# Fitting an antibody to a charged patch on SdhE

A surface crowded with both positive and negative charges is awkward to bind, because every charged group that is buried needs a partner to replace the water it loses. The FAD assembly factor SdhE, from an unclassified Phenylobacterium, poses this problem. The site joins a stretch rich in lysine and arginine, a loop bearing glycine and phenylalanine, and an acidic helix.

The target sequence is: MTTQDDARLKKLKLRAWRRGFREADLILGPFADKHVPTFDPAELDWFEALLNQPDQDLYDWILERQATPSEFDGPLMSKLKAFRDEAHKGISPKGQAESGAGDQDG

The starting antibody Fv is: VH: QVQLVQSGAEVKKPGSSVKVSCKASGYTFTSYGISWVRQAPGQGLEWMGRIYPRSGETNYAQKFQGRVTITADKSTSTAYMELSSLRSEDTAVYYCARPPEDFGSSGNLGYWGQGTTVTVSS VL: QSVLTQPPSASGTPGQRVTISCSGSSSLGDDFLVNWYQQLPGTAPKLLIYRNDERPRGVPDRFSGSKSGTSASLAISGLQSEDEADYYCAAFDTSSYTIVFGGGIKLTVL

Folding the sequences together gives this model.
């Protein structure tokens, strides 16, 4: 692992946390913190390409509201969807038929 | 080519409302959020709010909460910003804008409409 | 007060390097991402720099951005008369999920 690799990892983590779309940030940010340090170069390339996708498309893929495009489908997307399930255990649902109790958090 | 084309200039009286449109073309409308930004004469830029057209979800700057309503019509690829209870200090150019496509969103605005002048006078 | 602070004006002469500053309040933390916009008179703003130091396609490399903690800078090398414009920094406020703009700085080319 080189100093240049460390800089890339830091930028990818910031990009995952700082998209400016709250619901996606709260999934991608913690996912990046947990998994990106162990990614090989191909996995880093995949994640960088994923982070460049439009907010609404990316969020709908992760929530399975739309099918994931074939170029992003695979084991890493499956990890991200599994991570979504863990993240949602601690977060009130958003973007669905919202309840009054859930709205207090957001 | 990505284009955001806004409705024409408006002259309004205090206490009324204005609704500005922003017609998008050249991209998948539901893939990107649309922000509204205003600029009073001789003043700086002021972000008003954003809509995600796919879900209809909105977020507004606190200053405008309760007076601004941002909507989108997916069938016409058009976003709207309505500002109510107008005052003279609402005189400004109003812009719609969206993020660039090759970087996702980081709160940046890569494409801008031409602007709509709203004048509020007695 | 303003979450992002810019001086009201700056000036330079053709061919020189000018640096335009932007300071974030402590409420943004020290890891926020800064975007820069150029606004020529009578036109819509144009995205010039995003994510602190990245340039969109079509922006000349004589425009560069940097950030250290809560302080951000836009540098313009080889200053040209067409660089006379208003320049805004902007950031994403994660506490409210809103975009905030600095007050803008008028750059005059003498």
């Amino acid at each position: 692992m080189t100093t240049q690799d460390d800089a890339r990892l830091k930028k990818l983590k910031l990009r995952a946390w700082r998209r400016g779309f709250r619901e996606a940030d709260l999934i991608l940010g913690p996912f990046a913190d947990k998994h990106v340090p162990t990614f090989d170069p191909a996995e880093l390339d995949w994640f960088e390409a994923l982070l460049n996708q439009p907010d609404q498309d990316l969020y709908d893929w992760i929530l399975e509201r739309q099918a994931t495009p074939s170029e992003f489908d695979g084991p890493l997307m499956s990890k991200l969807k599994a991570f979504r399930d863990e993240a949602h255990k601690g977060i009130s649902p958003k973007g669905q038929a919202e309840s009054g109790a859930g709205d207090q958090d957001g | 080519q990505v284009q955001l084309v806004q409705s024409g200039a408006e002259v309004k009286k205090p206490g009324s409302s204005v609704k500005v449109s922003c017609k998008a073309s050249g991209y998948t409308f539901t893939s990107y959020g649309i922000s509204w930004v205003r600029q009073a004469p001789g003043q700086g830029l002021e972000w008003m709010g954003r809509i995600y057209p796919r879900s209809g979800e909105t977020n507004y700057a606190q200053k405008f909460q309760g007076r601004v309503t941002i909507t989108a019509d997916k069938s016409t690829s058009t976003a709207y910003m309505e500002l109510s209870s107008l005052r003279s200090e609402d005189t400004a150019v109003y812009y719609c804008a969206r993020p660039p496509e090759d970087f996702g969103s980081s709160g940046n605005l890569g494409y801008w409409g031409q602007g709509t002048t709203v004048t509020v006078s007695s | 007060q303003s979450v992002l602070t810019q001086p009201p004006s700056a000036s330079g002469t053709p061919g020189q390097r000018v640096t335009i500053s932007c300071s974030g309040s402590s409420s943004l933390g020290d890891d926020f991402l800064v975007n820069w916009y150029q606004q020529l008179p009578g036109t819509a703003p144009k995205l010039l720099i995003y994510r602190n130091d990245e340039r969109p396609r079509g922006v000349p490399d004589r425009f560069s951005g940097s950030k250290s903690g809560t302080s951000a800078s836009l540098a313009i090398s080889g200053l040209q008369s067409e660089d006379e414009a208003d320049y805004y920094c902007a950031a994403f406020d994660t506490s409210s999920y809103t975009i905030v703009f600095g007050g803008g700085i008028k750059l005059t080319v003498l």

Antibody residues are marked HC for the heavy chain or LC for the light chain and are numbered sequentially along each; unmarked residues belong to SdhE. Each design is compared with the parent sequence, meaning the best one so far. All structures and binding changes come from a structure prediction model and its assessment of each interface, not from measurement.

## The acidic helix and the central loop

Design 1 makes three HC swaps: T to S at position 30, S to Q at position 31 and S to M at position 105. In the parent, HC T30 grazes Q56, HC S31 rests against P54 and hydrogen bonds to D57, and HC S105 bonds to the R19 backbone. Predicted affinity falls sharply. No reliable pose emerges, so although either enlarged serine position might be crowded, the blame cannot be assigned.

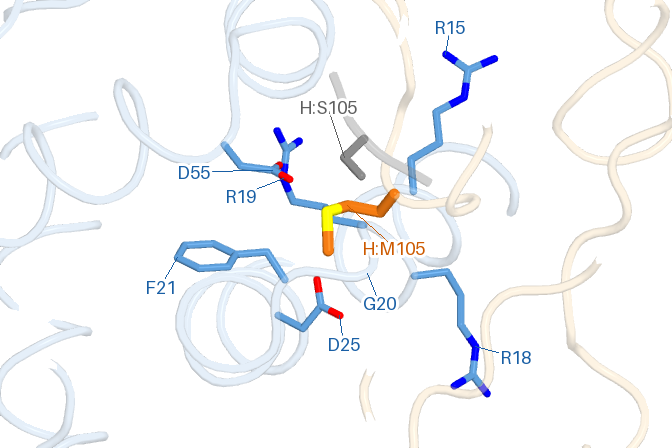
HC S to M at position 105 is overlaid on the parent pose near R18, R19 and G20, with the old side chain gray, the new one orange and target residues blue. Each close-up shows one of several predicted models, with close polar atoms joined by dashes; the text goes by what most predictions agree on, which may be fewer bonds.

Design 2 combines HC S to N at position 31, HC R to I at position 54 and LC F to W at position 92. The serine meets P54 and D57, the arginine holds Q56 and forms salt bridges with D57 and D60, and the phenylalanine covers G20. The combination is computed to be strongly unfavorable and cannot be placed with confidence. Losing a positive charge beside the acidic helix is one plausible cause.

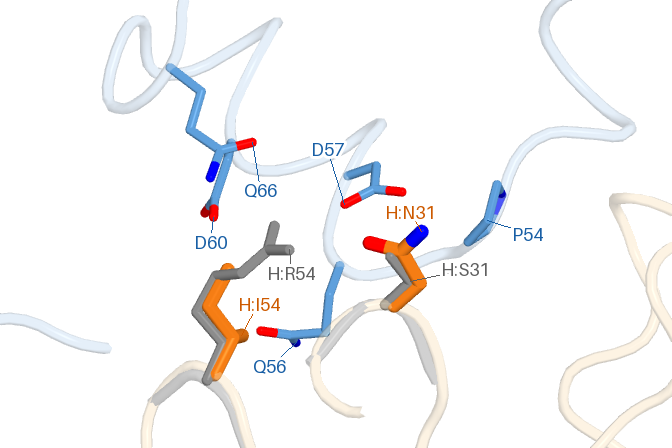
HC R to I at position 54 and S to N at position 31 are overlaid on the parent pose beside P54, Q56, D57 and D60.

Design 3 pairs HC S to N at position 31, the contact with P54 and D57, with LC E to L at position 54, where the glutamate only brushes R15. It underperforms badly in silico, with no dependable pose. Suspicion falls on the asparagine it shares with design 2.

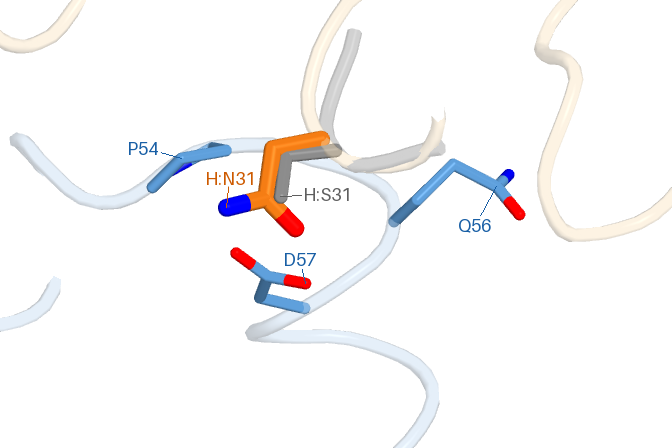
HC S to N at position 31 is overlaid on the parent pose near P54, Q56 and D57.

Design 4 carries only HC S to N at position 31, replacing the hydroxyl that bonds to D57. This swap is expected to reduce affinity greatly, and it could account for the previous two results. With no trustworthy pose, the cause is uncertain, but in this parent the longer amide may not fit as serine does.

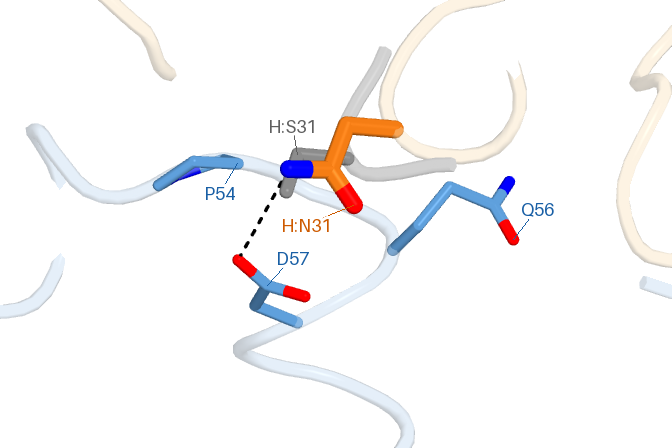
HC S to N at position 31 is shown with P54, Q56 and D57.

Design 5 makes HC D to N at position 102, which lightly touches N52, and LC F to W at position 92, which lies on G20. Predicted affinity rises, and both swaps enter the parent sequence. The new residues keep the same contacts, while HC R50 gains a hydrogen bond to the G20 backbone and HC Y52 gains one to D55. A broader ring over glycine or the removal of a negative charge may help the loops settle; the two effects are not separated.

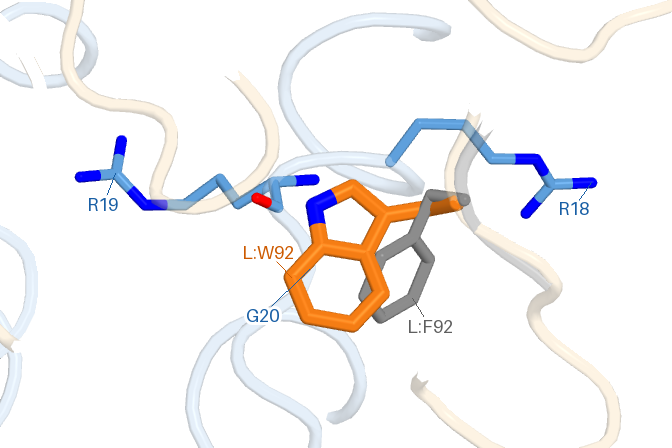
LC F to W at position 92 is shown beside R18, R19 and G20.

Design 6 swaps HC R to P at position 54. Here the arginine bridges to D57 and D60 and hydrogen bonds to Q66 and the Q56 backbone. The design is far inferior by the score, and its placement is uncertain. Proline offers neither charge nor a hydrogen bond donor, and its ring may also distort the loop.

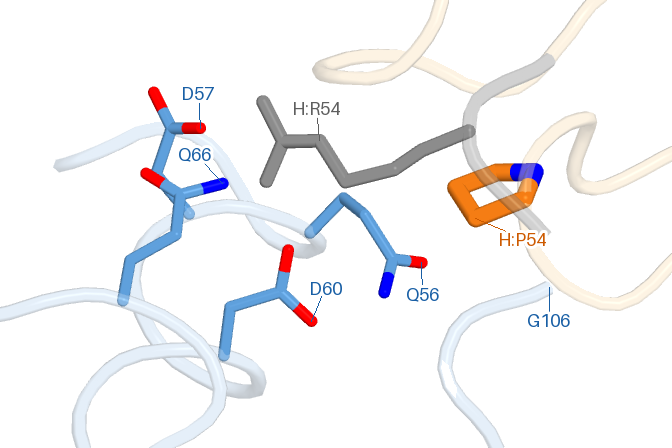
HC R to P at position 54 is shown with Q56, D57, D60 and Q66.

## The third heavy-chain loop and the basic stretch

Design 7 swaps HC F to S at position 103, where the ring only skims R15, L51 and N52. It outperforms in silico and becomes the parent sequence. The serine itself just brushes N52, but HC S105 now lies against R19, LC R51 hydrogen bonds to N52, and LC E54 forms a salt bridge with R15. Removing a bulky, poorly engaged ring probably lets its neighbors approach the target.

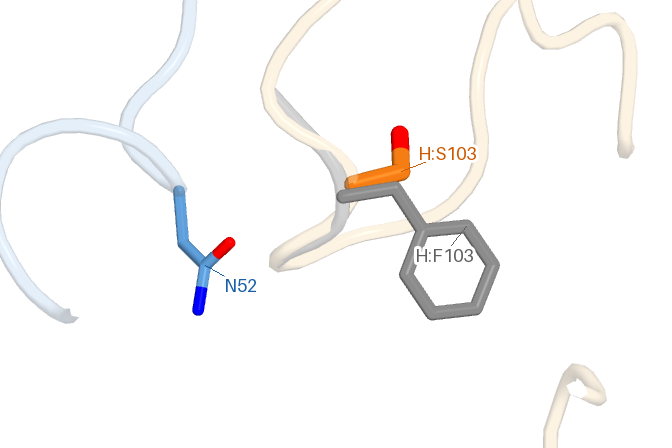
HC F to S at position 103 is shown next to N52.

Design 8 combines HC S to N at position 31 with LC R to D at position 51 and LC T to F at position 94. The serine bonds to D57, the arginine bonds to N52 while lying against the like-charged R15, and the threonine grazes R18. Together the swaps are computed to be unfavorable. HC N31 does reach P54 and D57 in this setting, LC D51 pairs with R15, and LC F94 meets W17. However, the salt bridges from LC D31 to R18 and LC E54 to R15 disappear, suggesting that the local gains cost more elsewhere.

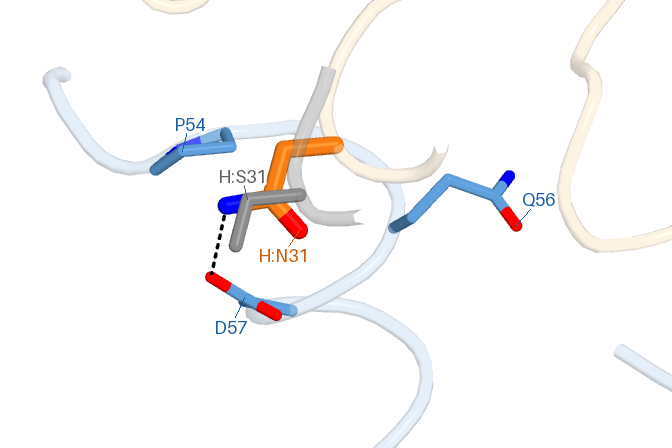
HC S to N at position 31 appears alongside P54, Q56 and D57.

Design 9 swaps HC S to K at position 106, whose backbone hydrogen bonds to D55. Predicted affinity falls steeply, and no credible complex results. Despite the nearby acid, a long cation may lack room here or be repelled by the target's arginines.

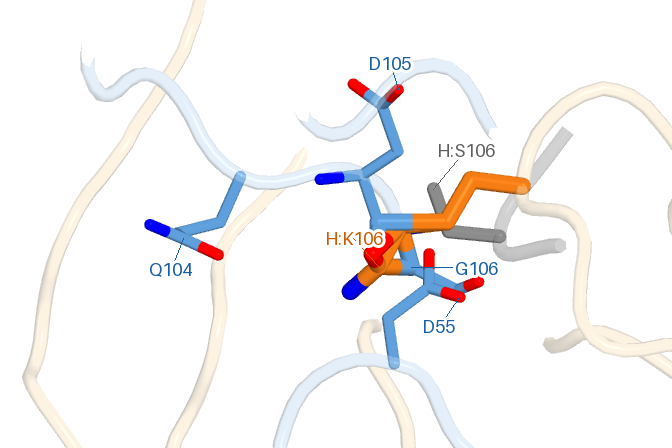
HC S to K at position 106 is shown with target residues D55, Q104, D105 and G106.

Design 10 makes HC S to R at position 106, again at the D55 contact, and LC L to I at position 33, where leucine rests on L14 and R18. The pair is expected to reduce affinity markedly and gives no reliable pose. The result fits an intolerance of long cations at HC position 106, though the branched isoleucine may contribute.

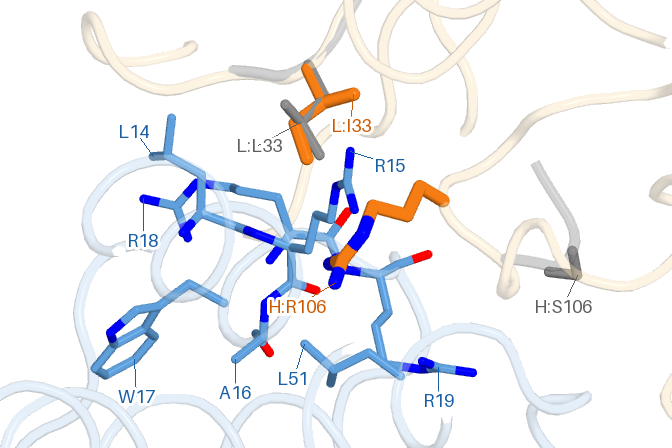
HC S to R at position 106 and LC L to I at position 33 are overlaid on the parent pose near L14, R15, R18 and R19.

## The second heavy-chain loop and the light-chain contacts

Design 11 makes HC S to R at position 31, HC Y to W at position 52 and LC D to E at position 53. The serine bonds to D57, the tyrosine lies on F21 and bonds to D55, and the aspartate pairs with K11. This design is inferior by the score. HC R31 forms a salt bridge with D57 and LC E53 retains K11, but HC W52 loses the hydrogen bond to D55, and the links from LC R51 to N52 and LC E54 to R15 vanish. The larger side chains may shift the antibody slightly.

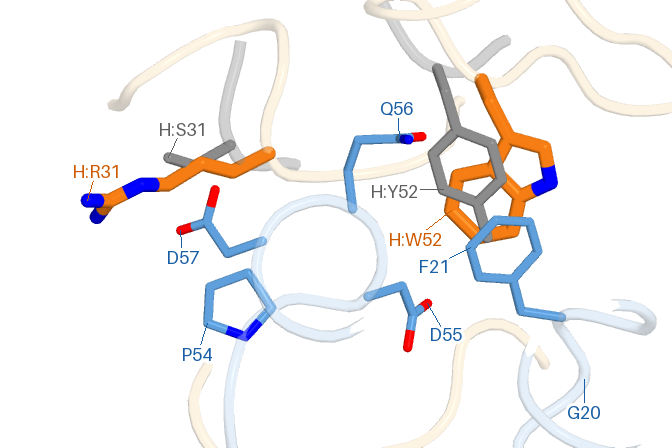
HC Y to W at position 52 and S to R at position 31 are shown with F21, P54, D55 and D57.

Design 12 joins HC R to Y at position 54, HC N to D at position 102 and LC E to Y at position 54. The arginine pairs with D57 and D60, the asparagine skims N52 and Q53, and the glutamate pairs with R15. In silico it underperforms severely, without a convincing pose. Removing salt bridges on both sides of the site is a likely cause, although no swap is isolated.

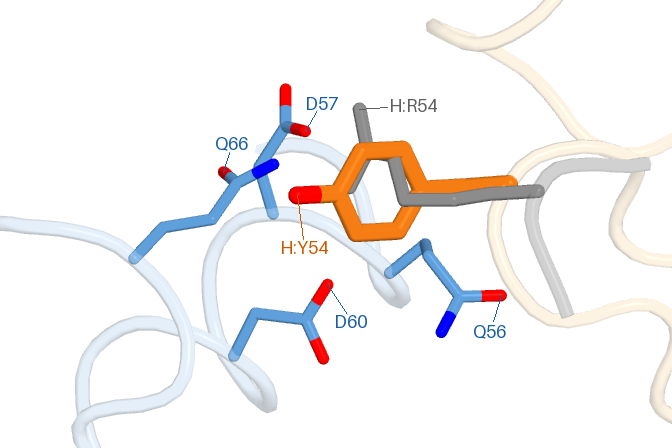
HC R to Y at position 54 is overlaid on the parent pose beside Q56, D57, D60 and Q66.

Design 13 swaps HC E to D at position 57, which makes only glancing contact with F21. Predicted affinity is essentially unchanged, and the parent sequence stays. The shorter acid has no persistent partner, which suggests a peripheral position. Contacts from HC S105 and LC W92 to R19 lapse at no evident cost.

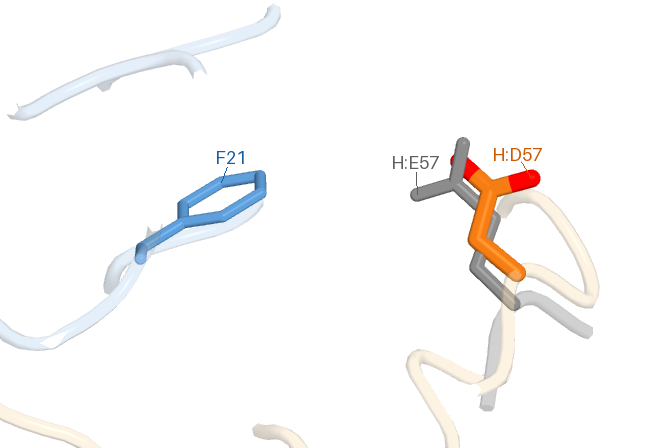
HC E to D at position 57 is shown near F21.

Design 14 combines HC E to D at position 57 with LC N to D at position 52 and LC W to Q at position 92. The glutamate grazes F21, the asparagine has no regular contact, and the tryptophan covers G20 and bonds to the R19 backbone. The set is expected to enhance affinity, and all three swaps join the parent sequence.

LC Q92 keeps the R19 bond, LC D52 just reaches K11, and HC D57 sits near the like-charged E23. The backbones of LC L28 and LC D31 now bond to R18, and HC Y52 bonds to the G20 backbone, while salt bridges to R18 and R15 are lost. Because the HC swap alone is neutral, the LC swaps probably matter, perhaps by offering a slimmer donor to the central loop and more negative charge to the basic stretch.

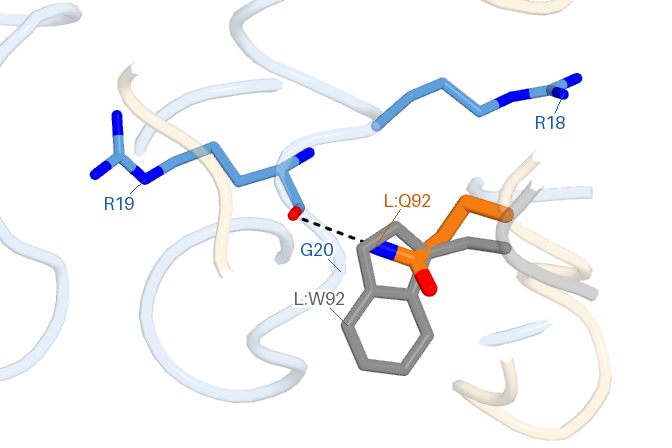
LC W to Q at position 92 is shown with R18, R19 and G20.

## Backbone contacts and the surrounding packing

Design 15 makes three HC swaps: S to N at position 31, R to P at position 54 and G to D at position 104. The serine and arginine engage the acidic helix, while the glycine backbone bonds to R19 and N52. The result is computed to be highly unfavorable, with no reliable structure. The first two swaps are each damaging alone in earlier parents, so little can be inferred about the aspartate.

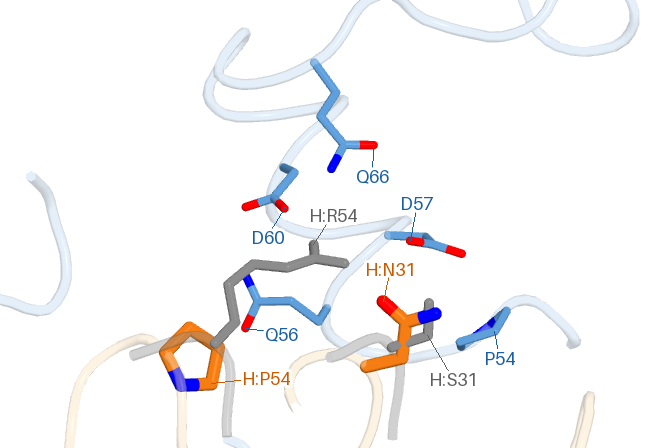
HC S to N at position 31 and R to P at position 54 are shown with P54, Q56, D57 and D60.

Design 16 pairs HC S to W at position 31, beside P54 and D57, with LC T to N at position 94, where threonine leans on R18. Predicted affinity falls a long way, and the pose is unresolved. Tryptophan may be too bulky for the serine's place, though a disturbed R18 contact could also matter.

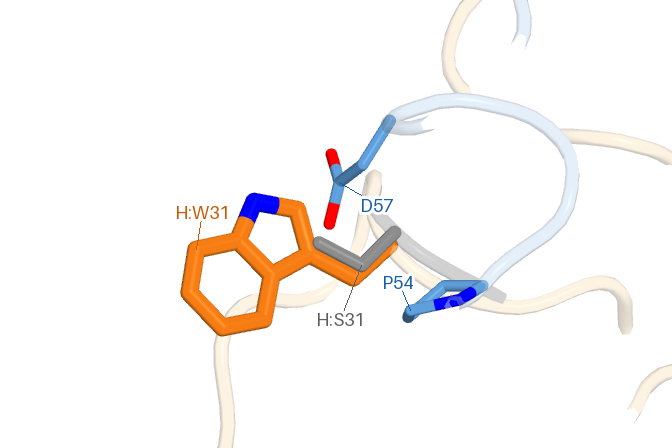
HC S to W at position 31 is overlaid on the parent pose next to P54 and D57.

Design 17 swaps only HC G to L at position 104, the backbone link to R19 and N52. By the score it is greatly inferior. Leucine settles against R15 and L51, but both backbone bonds go, as do those from LC L28 to R18 and LC Q92 to R19. New contact between LC Y97 and D25 does not compensate. Glycine probably permits a close approach or a loop shape that leucine cannot match.

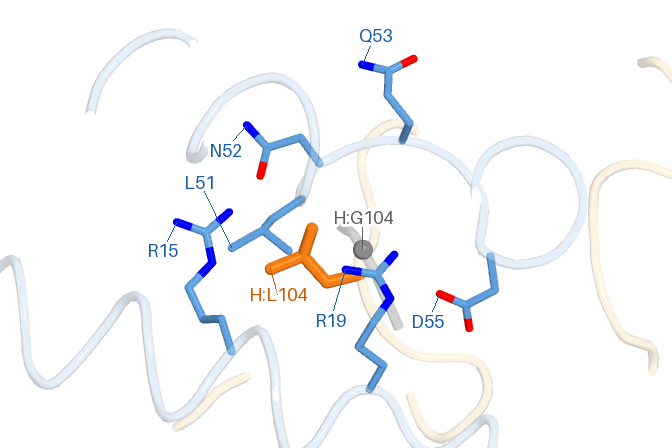
HC G to L at position 104 is shown among R15, R19, L51 and N52.

Design 18 makes HC R to Y at position 50, which brushes G20, and LC L to Y at position 33, which rests on L14 and R15. It underperforms in silico by a wide margin. HC Y50 still only brushes G20, and LC Y33 extends its packing to R18. Some contacts form elsewhere, but the bonds from HC Y52 to G20, HC G104 to N52 and LC L28 to R18 break. The added rings may displace these backbone interactions, though neither swap is tested alone.

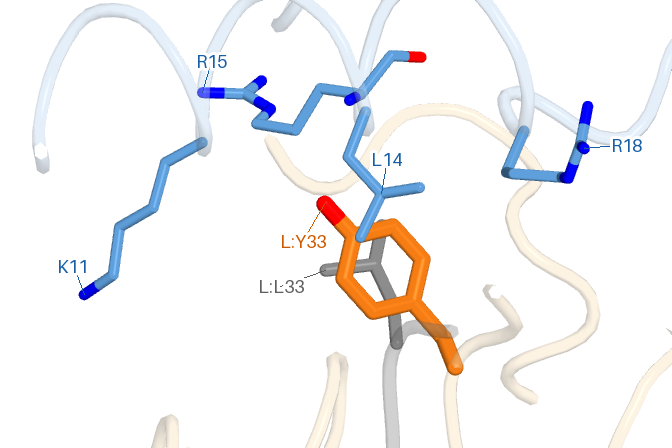
LC L to Y at position 33 is shown with K11, L14, R15 and R18.

## The whole interface

Design 14 is the best of the series, with predicted affinity far above that of the start and a confidently modelled interface. Its HC carries E to D at position 57, D to N at position 102 and F to S at position 103. Its LC carries N to D at position 52 and, by way of tryptophan, F to Q at position 92.

Its sequence is: VH: QVQLVQSGAEVKKPGSSVKVSCKASGYTFTSYGISWVRQAPGQGLEWMGRIYPRSGDTNYAQKFQGRVTITADKSTSTAYMELSSLRSEDTAVYYCARPPENSGSSGNLGYWGQGTTVTVSS VL: QSVLTQPPSASGTPGQRVTISCSGSSSLGDDFLVNWYQQLPGTAPKLLIYRDDERPRGVPDRFSGSKSGTSASLAISGLQSEDEADYYCAAQDTSSYTIVFGGGIKLTVL

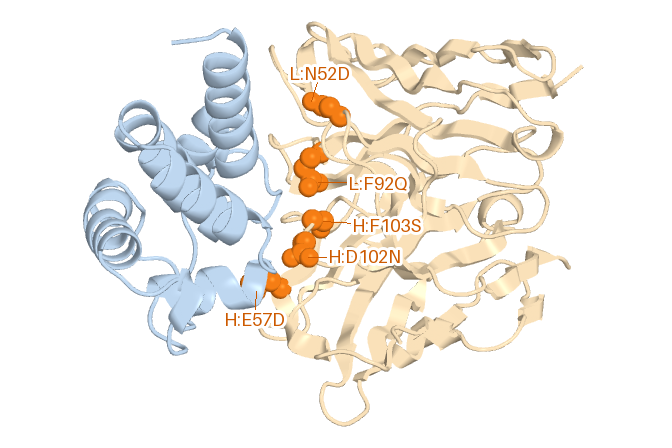
The whole complex shows SdhE in pale blue and the antibody in pale orange, with side chains that differ from the start as orange spheres.

At the acidic helix, the predictions favor a small hydroxyl at HC position 31 and an arginine at HC position 54 that reaches D57 and D60. In the third heavy-chain loop they favor small residues: serine at HC positions 103 and 106 and glycine at HC position 104, with HC S105 bonding to R19. The target's central loop is held by the rings of HC Y52 and LC Y97, the latter never varied, and by a hydrogen bond donor at LC position 92. Along the basic stretch, the preferred design places acids at LC positions 52 and 53 near K11 and keeps modest side chains at LC positions 33 and 94.

The predictions argue against enlarging HC S31 or HC G104, removing the charge of HC R54, or placing a long cation at HC position 106. On this surface, an added salt bridge or packing contact is not expected to help if it displaces the polar contacts around it.